# Nanobody variants against a YwqK family antitoxin

The target is a toxin-antitoxin system YwqK family antitoxin from Pseudonocardiaceae.

Target sequence: MLRVQEDDLEWDDNNLPSYQGEPFTGESVETTNDGRLLSLTTYVDGLDEGPFRVWSGDGVLVVEGTSRRGRAVGVSREWYPSGAPKIEREYSEQGELLRYRSWDEDGTVTEDYVRPSGG

Starting nanobody, numbered sequentially along the chain: QVQLQESGGGLVQAGGSLRLSCAASGRYLDVGIMAWFRQTPGKEREFVAAIKWIYGTTLYADSVKGRLTISRGNAKNTVSLQMNVLKPDDTAVYYCAARGYGPSAQYDYWGQGTQVTVSS

The predicted pose of the binder on its target:
């Protein structure tokens, strides 16, 4: 899969990326000067599609999730730099938020939202 | 929950400058990306600029490159849009928007908007 530095992409009036005149398909990355990943976002035809990740400068994963057709799906997670859980979001395959849970750094739940069932 | 408060809009003469500010508040949502959009009457809302919070990476619409600058403010969860060499075409309602570090073309949180009017 093509991997391109985020700075080399062009961003249109809808905040969607293109590369060399075409809607971007590939991985958009930000890196440190010595080449370590800071972020990775996957696109197909200019829409978020596939994995996304963000790391701290020390290489600790701090954000992870998956997109389909410009919408988050499944479970996405954020962590404090310590590695402790910070936020967990759960999405339907249609991108609807099903659950949101957050913690302080000590592990105490600070919010736990569950979407009311439709039935 | 996240609330967004814009400030700094107003009337300015062409060639002038204006600085918009937006503060996000709320205890639980970590704001990963903040952005500015604008809307003129009869047109769809359009992207202007965004800033990714962790590293301060900025993204700009091609139409505003070189004249408008998004930056983080000194206060937590605050961003600014410095607008230089303003033209009548820049007249619009400017909206602050925010999202977490999740993927999406969609922004989850929006301010009420602040009017910028550039007179000739």

All structures and effects on binding are computed predictions that have not been tested experimentally.

## CDR3 and CDR2 contacts

The first step, Y101D, ranks far lower than the parent, the best design so far. In the parent, CDR3 Tyr101 packs against target Val63, whereas the variant has no reliable pose. A short, charged aspartate is probably a poor replacement for an aromatic ring on this nonpolar surface.

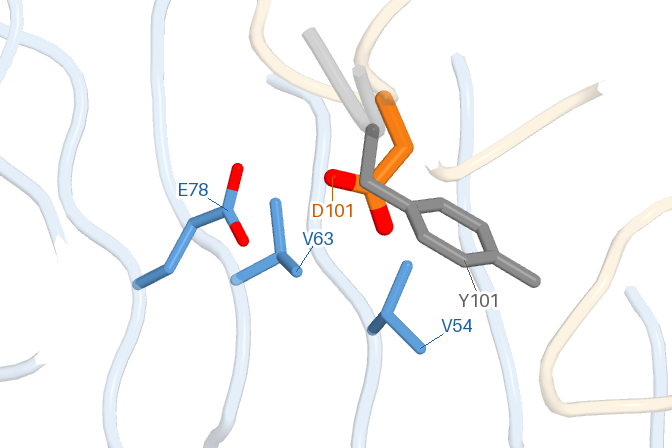
Y101D is overlaid on the parent's pose near target Val54, Val63 and Glu78, with the old side chain gray, the new one orange and target residues blue. The close-ups each come from a single predicted structure, whose polar contacts are dashed; the discussion ignores those that don't recur across predictions.

T57N/G100N is disfavored by the calculation. The parent's CDR2 Thr57 hydrogen-bonds to and packs against target Glu30, while its CDR3 Gly100 has no consistent contact. The variant cannot be placed with confidence, and the decline cannot be assigned to either asparagine.

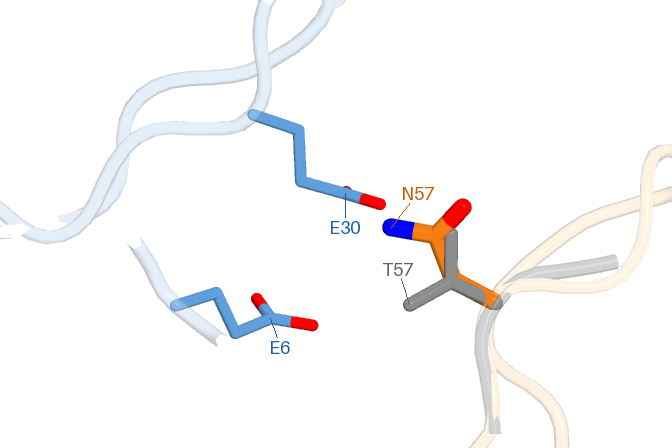
T57N is overlaid on the parent's pose beside target Glu6 and Glu30.

At the same positions, T57I/G100V ranks about level with the parent, which is retained. The pose changes: binder Ile57 lacks the hydroxyl that bonded to target Glu30 and packs against target Ser39 and Val54 instead. Binder Val100, like the glycine, makes no lasting contact. New nonpolar packing may offset the lost hydrogen bond.

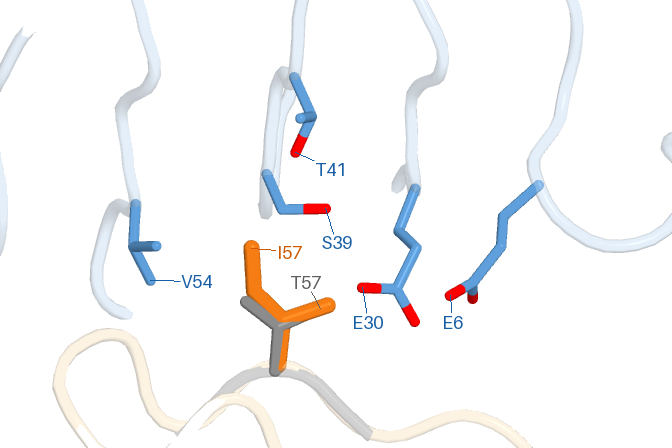
T57I is shown with the parent overlaid on the new pose, near target Glu6, Glu30, Ser39 and Val54.

With I54R, the design ranks worse. CDR2 Ile54 rests against the target's own Val54 in the parent, and the arginine variant yields no dependable pose. The likely cost is placing a long, charged side chain at a hydrophobic contact.

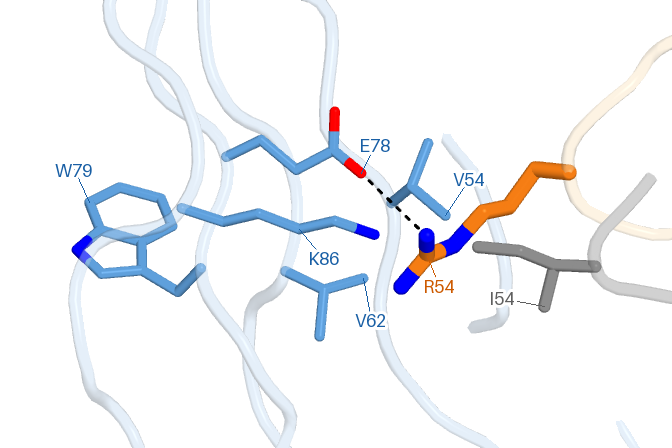
I54R is shown near target Val54, Val62, Glu78, Trp79 and Lys86.

T57K/L59A leaves the ranking essentially unchanged and is not carried forward. In an altered pose, binder Lys57 replaces the threonine's Glu30 contacts with a salt bridge to target Glu6 and packing against Glu6 and Trp11. Binder Leu59 previously covered those same residues, but Ala59 only grazes target Trp11 and Asn15. The lysine appears to take over the leucine's role without a net gain.

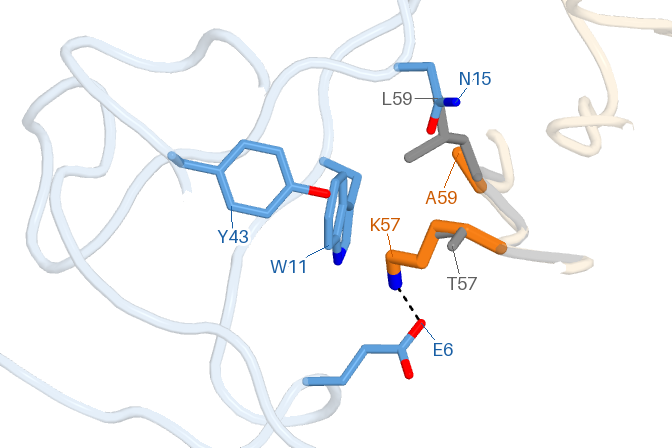
T57K/L59A is shown with the parent overlaid on the new pose, near target Glu6, Trp11, Asn15 and Tyr43.

## Aromatic side chains and accompanying positions

L29I/Y101V is inferior by the score. The parent's CDR1 Leu29 only brushes target Arg89 and Tyr100, while its Tyr101 packs on target Val63. The variant's pose is uncertain. Valine keeps position 101 nonpolar but may be too short to replace the ring, although the CDR1 swap could also contribute.

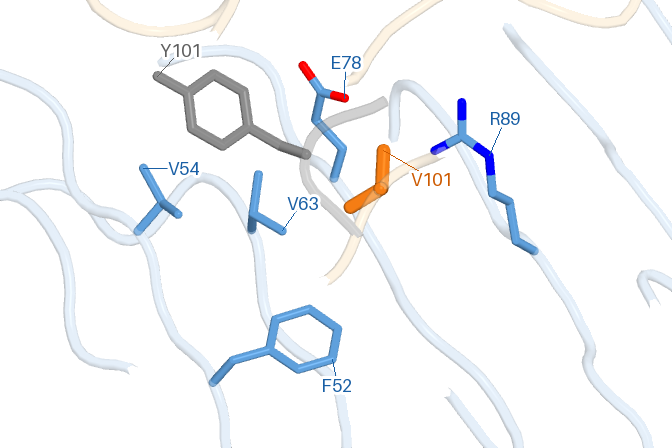
Y101V is shown near target Phe52, Val54, Val63, Glu78 and Arg89.

The next step, Y101T/Y107S, ranks lower than the parent. It removes the CDR3 ring that meets target Val63, along with the Tyr107 hydroxyl that bonds to target Asn15, and no reliable pose results. Threonine and serine retain hydroxyls but probably lack the necessary reach. Their separate effects are unknown.

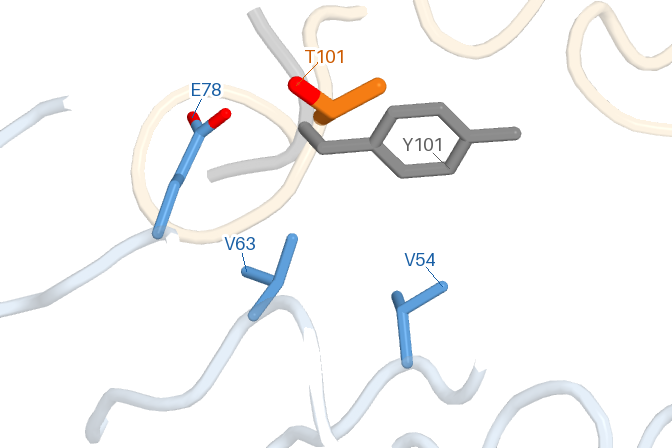
Y101T is shown beside target Val54, Val63 and Glu78.

The calculation disfavors D30N/Y107E. Binder Asp30 has no regular partner in the parent, whereas Tyr107 hydrogen-bonds to target Asn15. Losing that bond and bringing a carboxylate toward an acidic target could explain the decline. However, the variant's placement is unresolved, and neither swap is tested alone.

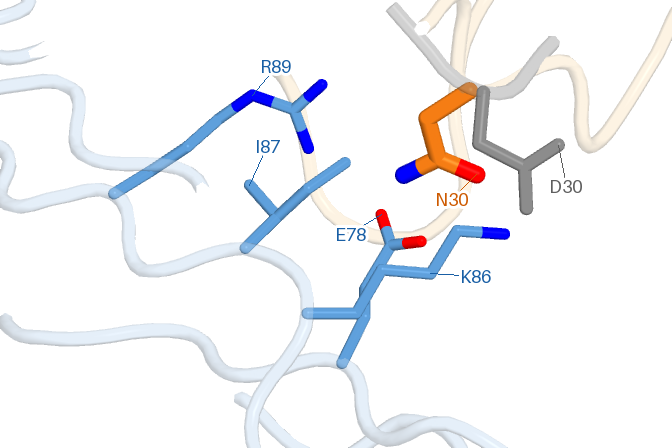
D30N is overlaid on the parent's pose near target Glu78, Lys86, Ile87 and Arg89.

For Y55D/S104G, the ranking is worse. In the parent, CDR2 Tyr55 packs against target Leu38 and Ser56 and bonds to the backbone of Trp55 and Gly57. CDR3 Ser104 bonds through its own backbone to target Asp48, and also to the backbone of target Gly70. The variant has no trustworthy pose, plausibly because aspartate cannot fill the ring's place, glycine loosens CDR3, or both.

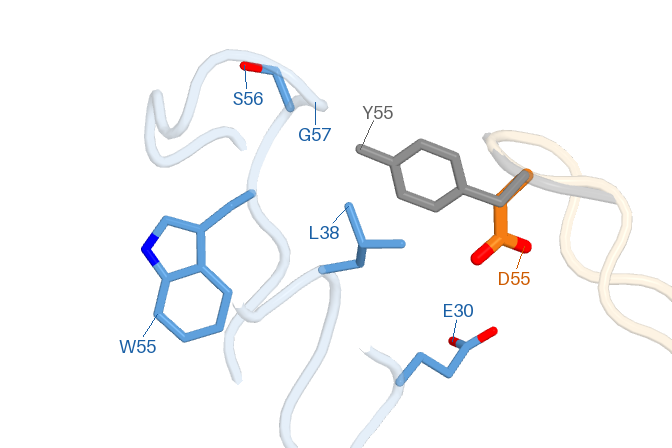
Y55D is overlaid on the parent's pose among target Glu30, Leu38, Trp55, Ser56 and Gly57.

## CDR3 and the surface around target Gly70

P103S ranks far higher and becomes the parent. Binder Pro103 packed against target Asp48 and Phe52, whereas Ser103 only skims Asp48, Gly70, Arg71 and Ala72. The gains lie with its CDR3 neighbors: Tyr101 now packs on target Phe52, the Gly102 backbone bonds to target Ser67, and the Ser104 side chain bonds to target Asp48, giving up its bond to the Gly70 backbone. Removing the rigid proline probably lets the loop settle into a better fit.

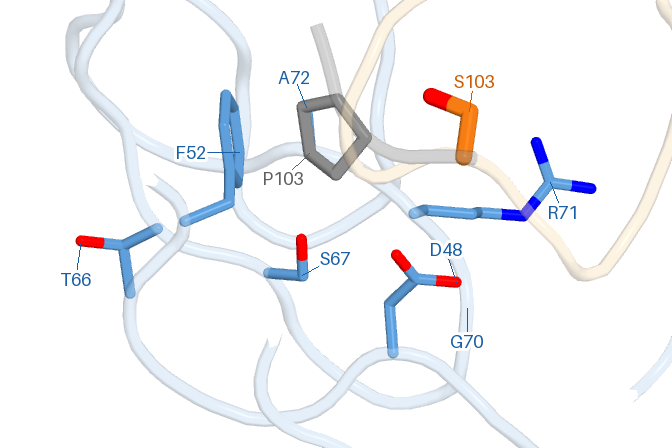
P103S is shown near target Asp48, Phe52, Ser67, Gly70, Arg71 and Ala72.

Against this parent, G102E/Q106F is inferior by the score. Binder Glu102 keeps the backbone bond to target Ser67 and packs on Phe52 and Ala72, but the glycine's backbone bond to Ala72 disappears. Binder Tyr101 also loses Phe52, suggesting that the added side chain competes with it. Binder Phe106 still packs on target Arg71 but cannot make the glutamine's hydrogen bond. Either swap could be responsible.

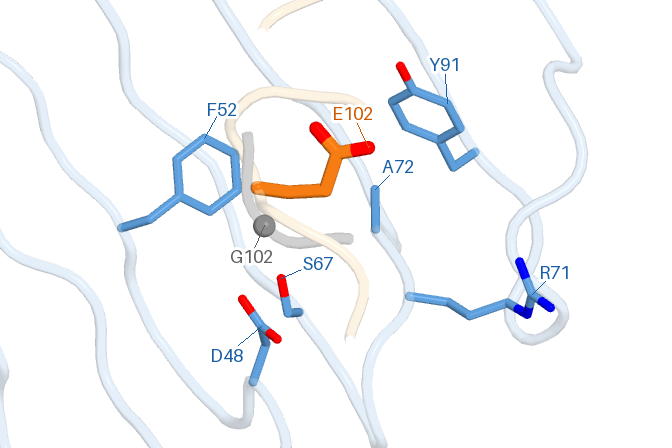
G102E is shown near target Asp48, Phe52, Ser67, Arg71 and Ala72.

A105G ranks about the same as the parent and is not adopted. Binder Ala105 packs against target Gly70 and shares a backbone hydrogen bond with it, while Gly105 has only a marginal contact with target Leu16. The alanine's contacts therefore seem dispensable.

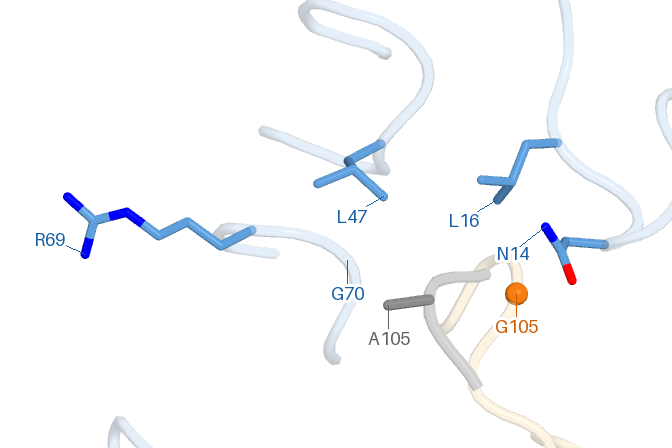
A105G is shown near target Asn14, Leu16, Leu47, Arg69 and Gly70.

S103P/A105R is strongly disfavored by the calculation. It restores the proline in place of the lightly engaged Ser103 and puts a bulky arginine where binder Ala105 lies against target Gly70. No convincing pose emerges. Given the earlier effect of P103S, the proline could account for much of the drop, leaving the arginine's share uncertain.

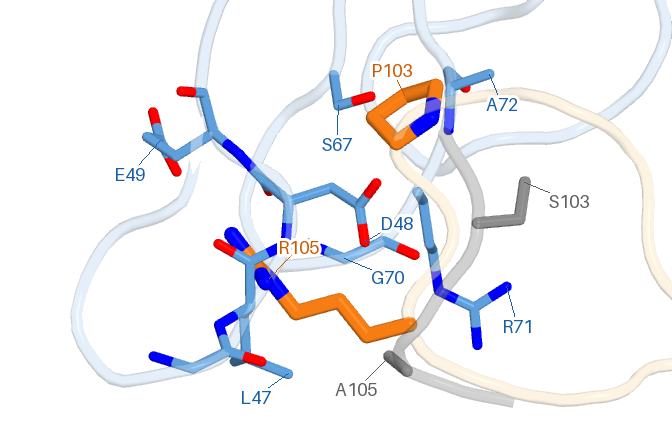
S103P/A105R is overlaid on the parent's pose near target Leu47, Asp48, Ser67, Gly70 and Arg71.

A105G/Q106H ranks better, and both swaps are carried forward. Binder Gly105 again gives up the alanine's Gly70 contacts and lies loosely beside target Asn14, Asn15 and Leu16. Binder His106 keeps the glutamine's hydrogen bond and packing with target Arg71 and adds packing against Gly70. Since A105G alone is neutral, the gain points to the histidine, possibly helped by the glycine's flexibility. Unlike phenylalanine, histidine combines a flat ring with hydrogen-bonding nitrogens.

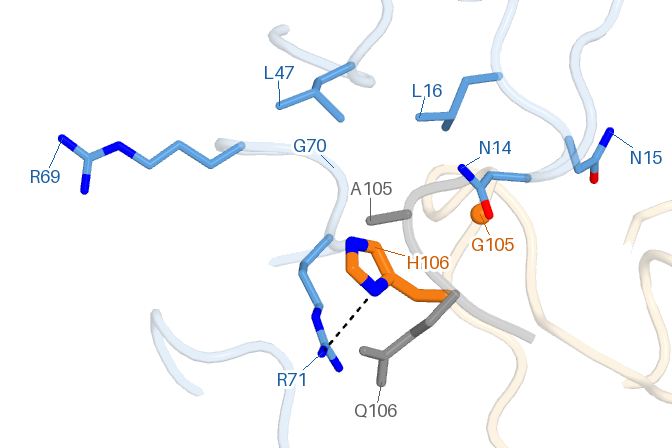
A105G/Q106H is shown near target Asn14, Asn15, Leu16, Gly70 and Arg71.

## CDR1 and the target's C-terminal strands

V31G/G32Y is superior by the score and becomes the parent. Neither original residue has a persistent contact, and the replacements make only slight ones: binder Gly31 with target Glu78 and Arg89, and Tyr32 with target Arg89 and Tyr100. Nearby, binder Gln1 gains packing on target Tyr100 and hydrogen bonds to Glu111. Binder Arg27 loses its salt bridge to Glu111, and Tyr28 its packing on Tyr100 and Glu111. A CDR1 rearrangement may underlie the gain, but these traded contacts do not clearly explain it or separate the swaps.

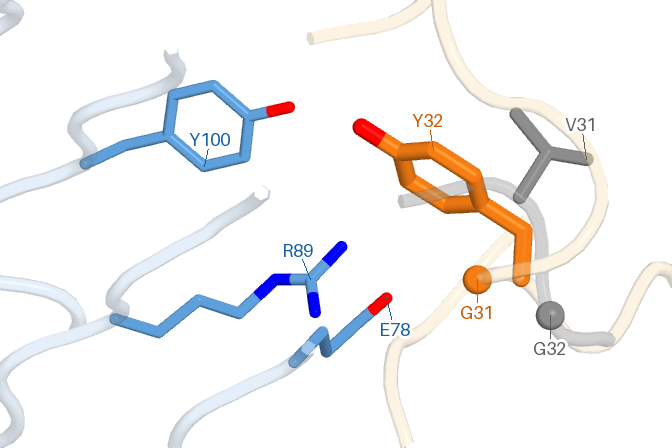
V31G/G32Y is shown with the parent overlaid on the new pose, near target Glu78, Arg89 and Tyr100.

Y28F/G102R ranks far worse. The parent's Tyr28 packs against target Lys86, Ile87 and Ser102 and hydrogen-bonds to Thr110 and the Trp103 backbone. Phenylalanine lacks the hydroxyl for those bonds. Arginine may also crowd the site where binder Gly102 forms backbone bonds with target Ser67 and Ala72. With no reliable pose, these explanations cannot be distinguished.

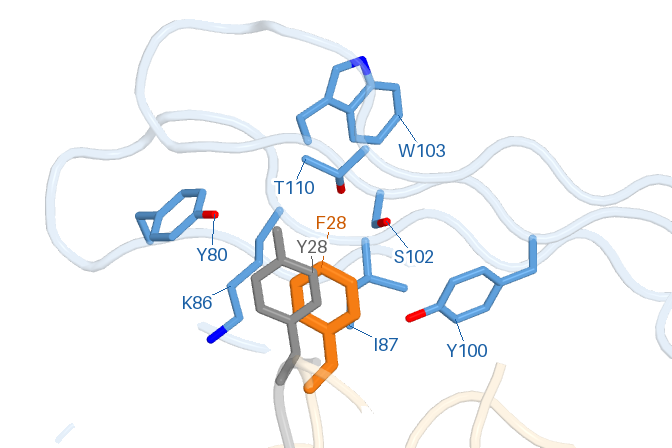
Y28F is overlaid on the parent's pose near target Lys86, Ile87, Ser102, Trp103 and Thr110.

## The overall interface

The best design carries V31G/G32Y/P103S/A105G/Q106H. It ranks far higher than the starting nanobody, and its interface is predicted with confidence.

Final sequence: QVQLQESGGGLVQAGGSLRLSCAASGRYLDGYIMAWFRQTPGKEREFVAAIKWIYGTTLYADSVKGRLTISRGNAKNTVSLQMNVLKPDDTAVYYCAARGYGSSGHYDYWGQGTQVTVSS

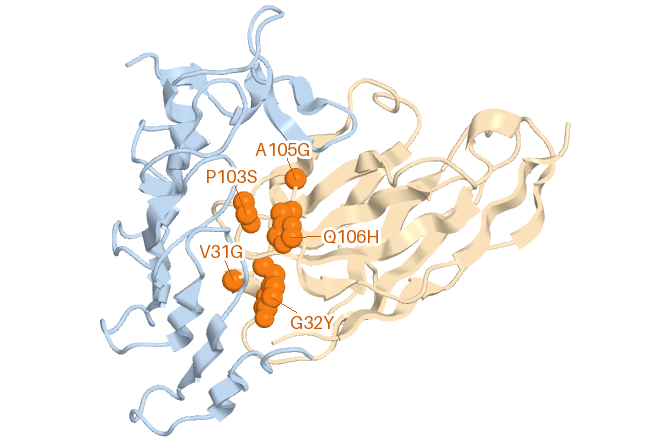
The final complex is shown with the target pale blue, the binder pale orange and side chains that differ from the start as orange spheres.

The predictions favor a proline-free CDR3 tip that lies close to the target. Binder position 101 suits a large aromatic side chain over target Phe52, Val54 and Val63. Glycine at 102 allows backbone bonds to target Ser67 and Ala72, and serine at 103 appears to free the loop, with Ser104 bonding to target Tyr43 and Asp48. Small residues are tolerated at 105, while 106 suits a ring that can hydrogen-bond to target Arg71. Binder Tyr107 reaches target Asn15.

Outside CDR3, the models favor keeping binder Tyr28 and Tyr55, which combine packing with hydrogen bonds to the target backbone, and a nonpolar residue at binder position 54. The Gly31/Tyr32 pair is preferred in CDR1, where Asp30 now forms a salt bridge with target Lys86. Binder position 57 accepts several chemistries in paired swaps, with changes of pose. Never varied, binder Lys52 pairs with target Glu6 and Glu30, Phe47 lies along target Asp13 to Asn15, and Gln1 meets target Tyr100, Glu111 and Tyr113.

The predictions argue most directly against charge at the nonpolar contacts of binder positions 54 and 101, and against proline at 103. On evidence from paired swaps only, they also discourage bulky side chains at 102 and the replacement of binder Tyr28, Tyr55 or Tyr107.